The surface this nanobody covers is mostly helical, with a few loop residues, and mixes hydrophobic side chains with lysines and acidic groups. It belongs to an HTH hxlR-type domain-containing protein from Bacteroidota.

Target sequence: MKTTISCPLHYTMSLIGTKWKPLVLFHLLDGPLRSGVLQKKVPEISNKMFTQTVRELEKDGLVARKVYPVVPPKVEYKLTSRGLSLKDILKGLDQWGENDLKQ

Starting nanobody: QVQLQESGGGLVQAGGSLRLSCTYSGQTELIDGLGWFRQAPGKERETVATIRTITDSTQYADAVKGRFTISRDNAKDTVYLEMNSLKPEDTAVYYCASSTSTLFSFNPDNWGQGTQVTVSS

The predicted pose of the binder on its target:
């Protein structure tokens, strides 16, 4: 896939640089979540955008999907080791936002 | 539904210390924040301290800063309030609460039954 990468930050943004991806990743930092619970933690995301977001994160190896063979089917998402390596970055973004909102 | 149960309240002399505990259960994956609130007789319930579950970021009411510490132990599904240098004005029923909010507006969805803290002069 040809993408003109100008610097390592550009590469990072090619993986997580949408509105929804960092939010989904952030809410998985404490462990796996049921699909419906994860979607609820990202208010205003549509079903279509949620599905697309988790699919792209899975394709890029940041999120893993687990389907439990129960009735009704139970779907969970979790961070992979690669996804978890973003922990300090995601928490840093959140902390910056928290501090800025206080001003 | 989230269930919350406080413990550790009691009678303590001014200047003393007390540790409150709150165990949470049920749909705990919905929790984004936990907090302690208090209500003295004849007064409105007020925020004491809050903690966000993912980041452990904390906030404190001005009246308790430097004296109280909120913390949690995720392995035990428990949130704590360490209260030091207690004053008679800290006398209140202390409530544990949980929230599904991801922003600074801590809007409790669930409440515990409360535990009495009495600080004698």
């Amino acid at each position: 896939m040809k993408t003109t990468i100008s610097c390592p930050l550009h590469y990072t943004m090619s993986l997580i640089g949408t509105k929804w991806k960092p939010l989904v990743l952030f809410h998985l930092l404490d462990g796996p979540l049921r699909s419906g619970v994860l979607q609820k933690k990202v208010p205003e995301i549509s079903n279509k955008m949620f599905t697309q977001t988790v699919r792209e994160l899975e394709k890029d190896g940041l999120v893993a999907r687990k389907v439990y063979p129960v009735v009704p089917p139970k779907v969970e998402y979790k961070l992979t080791s690669r996804g978890l390596s973003l922990k300090d970055i995601l928490k840093g973004l959140d902390q910056w936002g928290e501090n800025d909102l206080k001003q | 539904q989230v269930q919350l149960q406080e413990s550790g309240g009691g009678l303590v002399q001014a200047g003393g210390s007390l540790r409150l505990s709150c165990t949470y259960s049920g749909q705990t994956e919905l929790i984004d924040g936990l907090g302690w609130f208090r209500q003295a007789p004849g007064k409105e319930r007020e925020t004491v301290a809050t903690i966000r579950t993912i980041t452990d970021s904390t906030q404190y009411a001005d009246a308790v800063k430097g004296r109280f510490t909120i913390s949690r132990d995720n392995a035990k599904d428990t949130v704590y309030l360490e209260m030091n240098s207690l004053k008679p004005e800290d006398t209140a029923v202390y409530y544990c609460a949980s929230s599904t909010s991801t922003l600074f507006s801590f809007n409790p969805d669930n409440w515990g039954q409360g535990t009495q803290v009495t600080v004698s002069s």

Numbering runs sequentially along each chain, without an antibody scheme. Nothing here is measured in a lab: every structure is computed, and so is every effect. Each mutant is built on, and compared with, the best design so far, called the working design.

What does I54A, in CDR2, do?

Prediction: Modelled binding is greatly reduced. Binder I54 lies against target F26, H27, L29 and D30, and its backbone hydrogen-bonds to target K91. With alanine the model cannot place the nanobody reliably, suggesting that this patch needs more hydrophobic bulk than a methyl group.

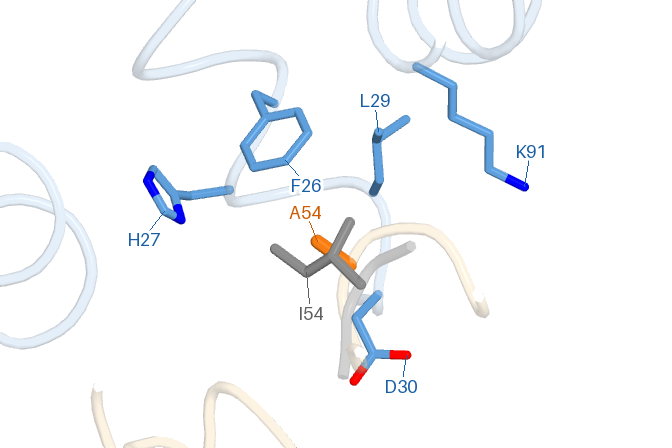
I54A beside target F26, H27, L29, D30 and K91, with the old side chain gray, the new one orange and target residues blue. Here and below, any dashes link polar atoms that lie close in one sampled model; only those that persist from model to model count as bonds in the text.

What if F104Y adds a hydroxyl in CDR3?

Prediction: Predicted affinity is higher, and this becomes the working design. Phenylalanine touches target L101; tyrosine reaches both L101 and E98, while binder T102 gains contact with target K41 and P43. A ring with a polar tip plausibly suits a spot where leucine meets glutamate.

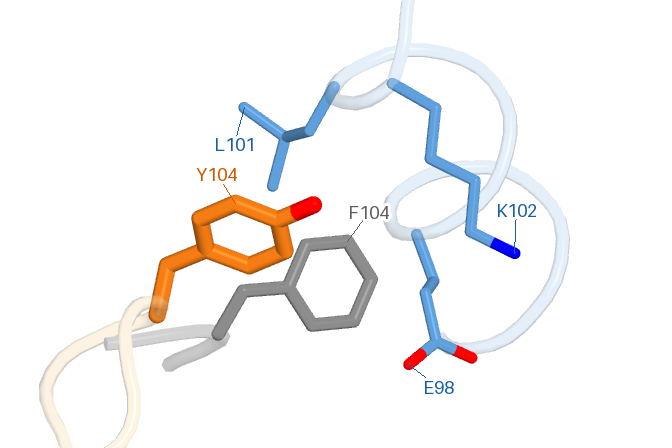
F104Y with target E98, L101 and K102.

How does S57D fare in CDR2?

Prediction: It scores far below the working design. Serine hydrogen-bonds to target E98, whereas aspartate leaves no dependable binding mode. Replacing a donor with a negative charge probably repels that glutamate.

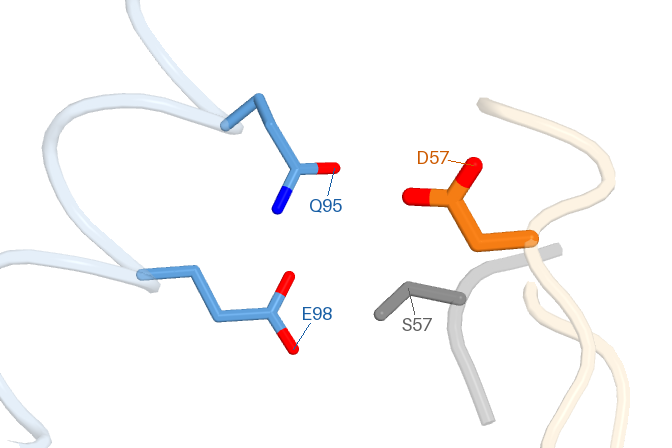
S57D near target Q95 and E98.

What happens when D32N/T53I/S57Y/T102P changes all three CDRs?

Prediction: Computed binding is improved, and all four mutations enter the working design. Binder N32 hydrogen-bonds to target K41 in place of a salt bridge. Y57 trades serine's bond for packing against target D94, Q95 and E98, with hydrogen bonds to D94 and Q95. Binder I53 only grazes the surface, and P102 keeps threonine's contacts. Elsewhere, the I54 backbone gains a bond to target D30, and binder R52 loses its salt bridge to target D94. This mutant alone cannot tell us which mutation helps.

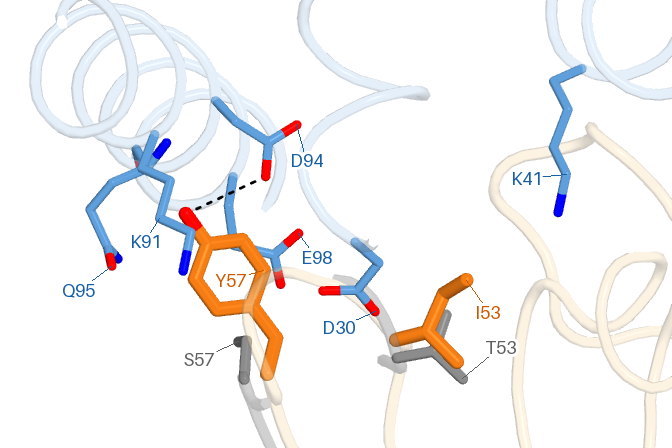
S57Y and T53I with target D30, K41, D94, Q95 and E98.

And I53K/Y57Q/Q59D/Y104N, across CDR2 and CDR3?

Prediction: By the model, this mutant is much less likely to bind. Binder K53 and D59 form salt bridges with target D30 and K102, respectively, but D59 also sits near the like charge of target E98. Binder I54 and framework R72 lose their hold on D30. Q57 retains only a bond to target Q95, and N104 lacks the hydrogen bond Y104 now makes to E98. The new salt bridges apparently cannot cover these costs.

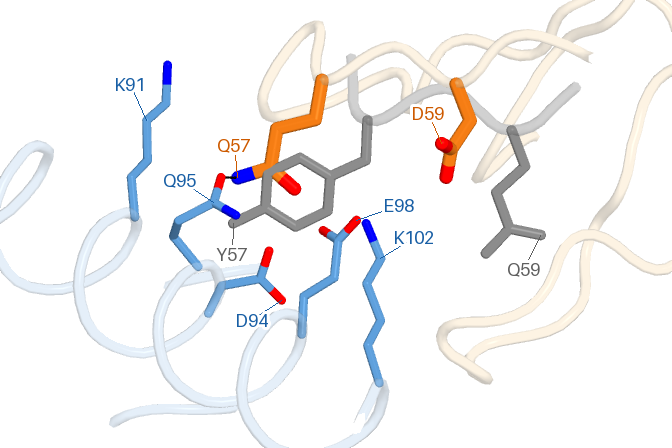
Y57Q and Q59D with target D94, Q95, E98 and K102.

What comes of E29W in CDR1?

Prediction: Predicted affinity is lower. Tryptophan preserves both the packing on target V37 and the backbone bond to target K41, so local contacts do not explain the drop. Bonds shift in CDR2, but their role is uncertain.

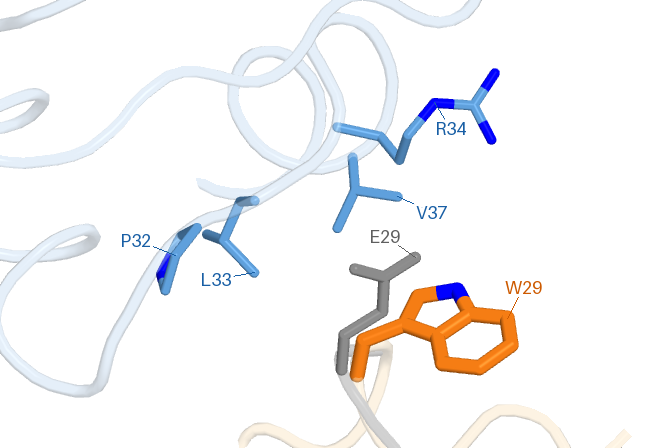
E29W beside target P32, L33, R34 and V37.

Where does I31V/N32R/Y57A/Y104F, spread over the three CDRs, land?

Prediction: It is computed to be strongly unfavorable. Binder positions 31 and 32 both lose their hydrogen bonds to target K41, A57 merely brushes target Q95, and F104 cannot hydrogen-bond to target E98. Binder E29 and L30 also leave target V37. Despite new contacts elsewhere, CDR1 seems to come loose, though no single mutation can be blamed.

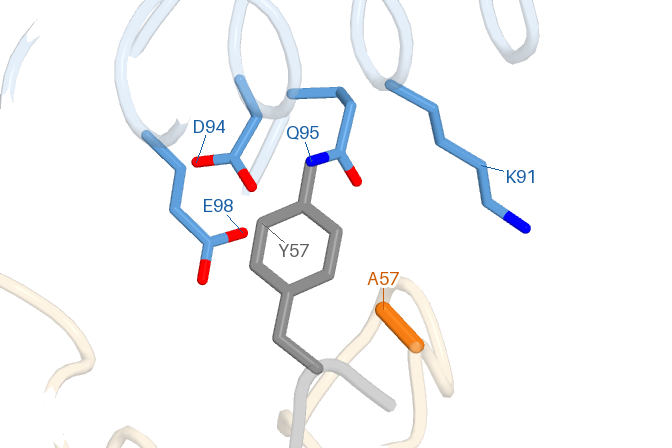
Y57A with target K91, D94, Q95 and E98.

What does I31V do alone?

Prediction: Modelled binding is essentially unchanged, and the working design keeps I31. Valine makes the same backbone hydrogen bond to target K41, so this mutation by itself does not account for the previous drop.

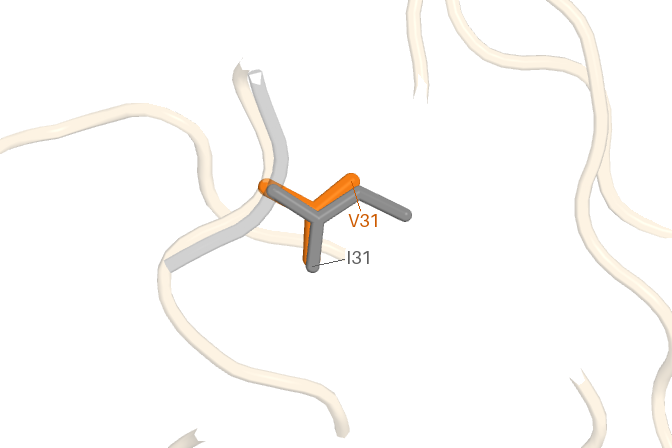
I31V, with no target residue near enough to draw.

How does CDR3 respond to P102Y?

Prediction: The mutant scores below the working design. Proline rests on target K41 and P43, while tyrosine goes to target F26 and H27, the patch binder I54 uses. I54 loses contact with target D30, so the large ring may be disturbing CDR2.

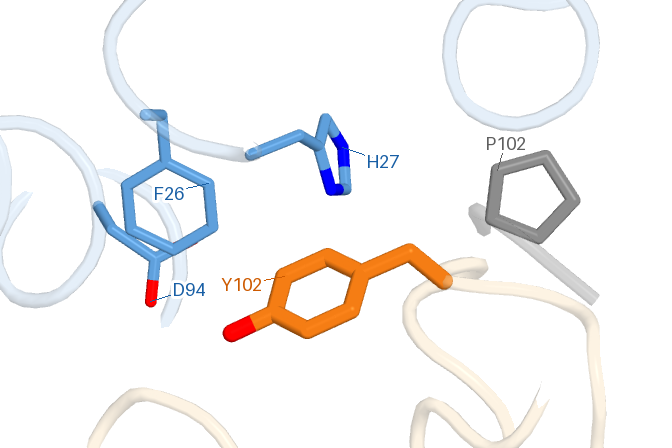
P102Y with target F26, H27 and D94, the old binder laid onto the new pose.

What should we expect of R52Y/I54R/Y57D/P102A, in CDR2 and CDR3?

Prediction: Computed binding is sharply reduced, and no trustworthy placement emerges. The mutations remove the R52 salt bridge to target E98, put a charge at hydrophobic position 54, introduce an acid at 57 and take away the proline ring. Any of these could contribute.

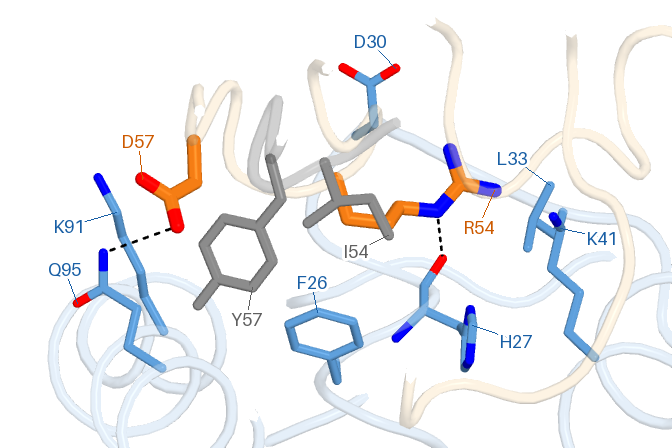
I54R and Y57D with target F26, H27, D30, K91 and Q95.

What about I31T, back in CDR1?

Prediction: Predicted affinity is far lower. The backbone bond to target K41 fades to a glancing contact, and CDR2 loses hydrogen bonds too. Threonine is about the size of the tolerated valine, so polarity is the likely problem: a hydrophobic side chain may hold this loop in shape.

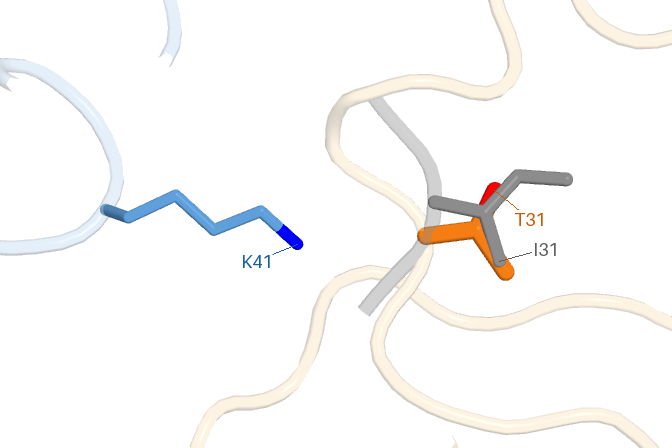
I31T beside target K41.

What follows from shortening a CDR1 side chain with E29D?

Prediction: It scores about level with the working design, which retains E29. Aspartate keeps the contact with target V37 and the backbone bond to target K41, and also touches target L33. Either length of acid seems to serve.

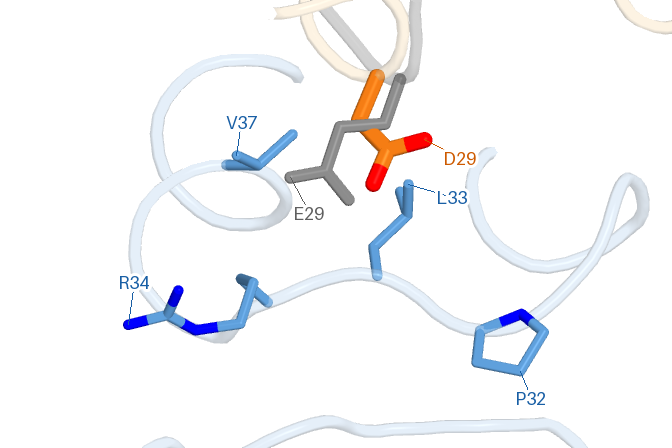
E29D with target P32, L33, R34 and V37.

What does a CDR2 charge reversal, R52E, bring?

Prediction: The nanobody becomes far less likely to bind, by the model. Arginine pairs with target E98; with glutamate, the complex has no convincing arrangement. Repulsion from target D94 and E98 is the natural inference.

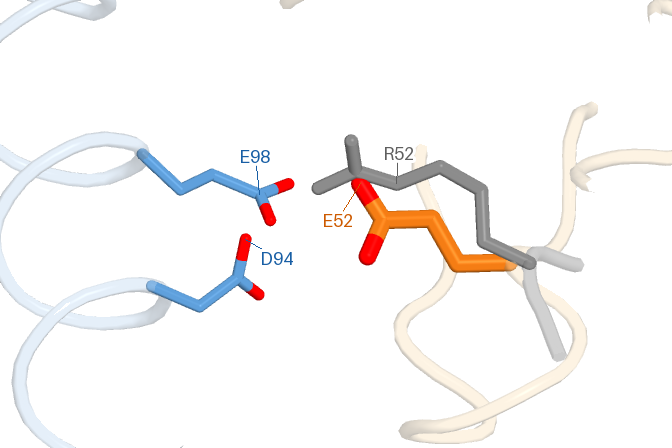
R52E near target D94 and E98.

What if Y57S restores the original CDR2 residue?

Prediction: The mutation is computed to be favorable and joins the working design. Tyrosine's spread over target D94, Q95 and E98 gives way to a hydrogen bond with E98, and binder R52 regains its salt bridge to D94. Serine may leave arginine room to reach both acids. The earlier four-mutation gain therefore appears to come from somewhere within D32N/T53I/T102P.

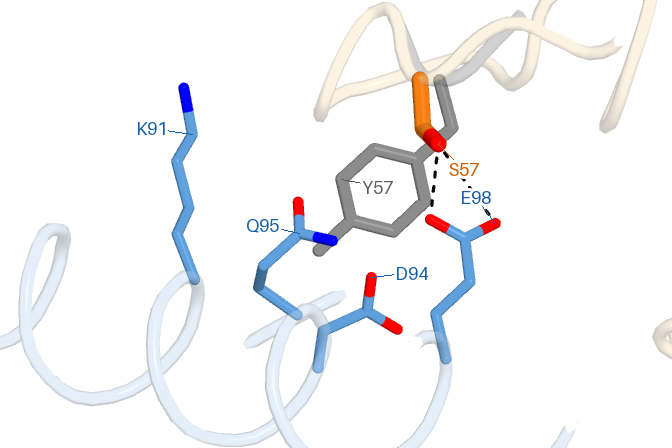
Y57S with target K91, D94, Q95 and E98.

How does E29F/L30N/I31T/I54V, in CDR1 and CDR2, compare?

Prediction: It scores far below the working design. Binder F29 moves from target V37 and K41 to K40, while N30 and T31 make no lasting contact. V54 keeps only target F26 and L29, and binder Y104 loses its bond to target E98. I31T is already damaging alone in an earlier design, so the others' share is unclear.

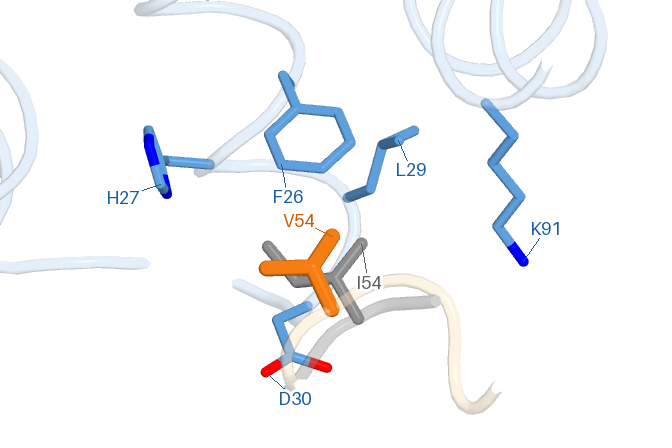
I54V with target F26, H27, L29, D30 and K91.

What results from R52G/T55V/P102I/Y104W, in CDR2 and CDR3?

Prediction: Expected affinity is much lower, and the model cannot settle on a complex. In the working design, R52 pairs with target D94 and E98, T55 touches target F26, P102 meets target K41 and P43, and Y104 engages target E98 and L101. Losing arginine is a plausible cause, but it is not isolated here.

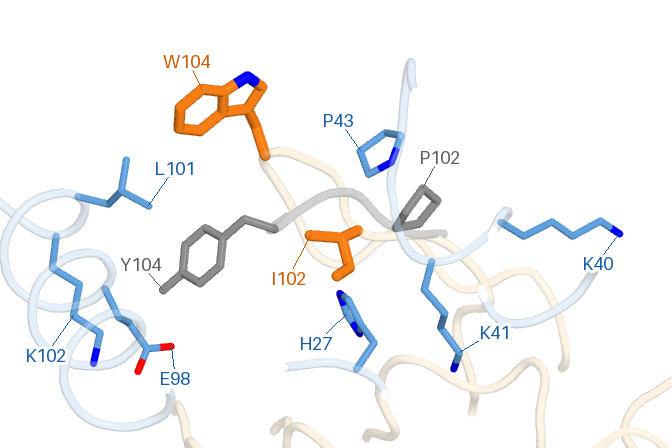
Y104W and P102I with target K41, P43, E98 and L101, the mutant laid onto the earlier design's pose.

The best design overall carries D32N/T53I/T102P/F104Y. It scores far above the start, and its interface is predicted with confidence.

Final sequence: QVQLQESGGGLVQAGGSLRLSCTYSGQTELINGLGWFRQAPGKERETVATIRIITDSTQYADAVKGRFTISRDNAKDTVYLEMNSLKPEDTAVYYCASSTSPLYSFNPDNWGQGTQVTVSS

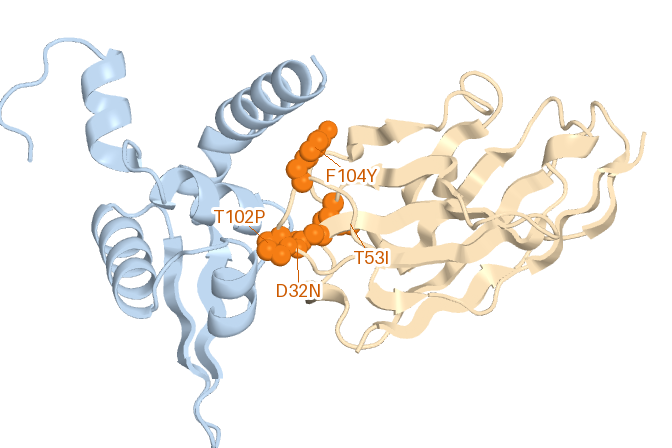
The final complex, target pale blue and binder pale orange, with side chains that differ from the start as orange spheres.

So what does this target want from a binder? In CDR2, the predictions favor isoleucine at 54 against target F26, H27, L29 and D30, with binder T55 and framework R72 alongside. Facing target D94 and E98, they favor arginine at 52 and a small, neutral hydrogen-bond donor at 57.

In CDR1, they favor a hydrophobic isoleucine or valine at 31 and either acid at 29, with the backbone bonding to target K41 and binder positions 29 and 30 resting on target V37. In CDR3, tyrosine at 104 spans target E98 and L101. Binder N32, I53 and P102 are supported as a group.

The predictions argue against acids at 52 or 57, alanine at 54, threonine at 31, and large aromatics at 29 or 102. They also caution against adding contacts for their own sake: tyrosine at 57 touches more of the target than serine does, yet scores below it.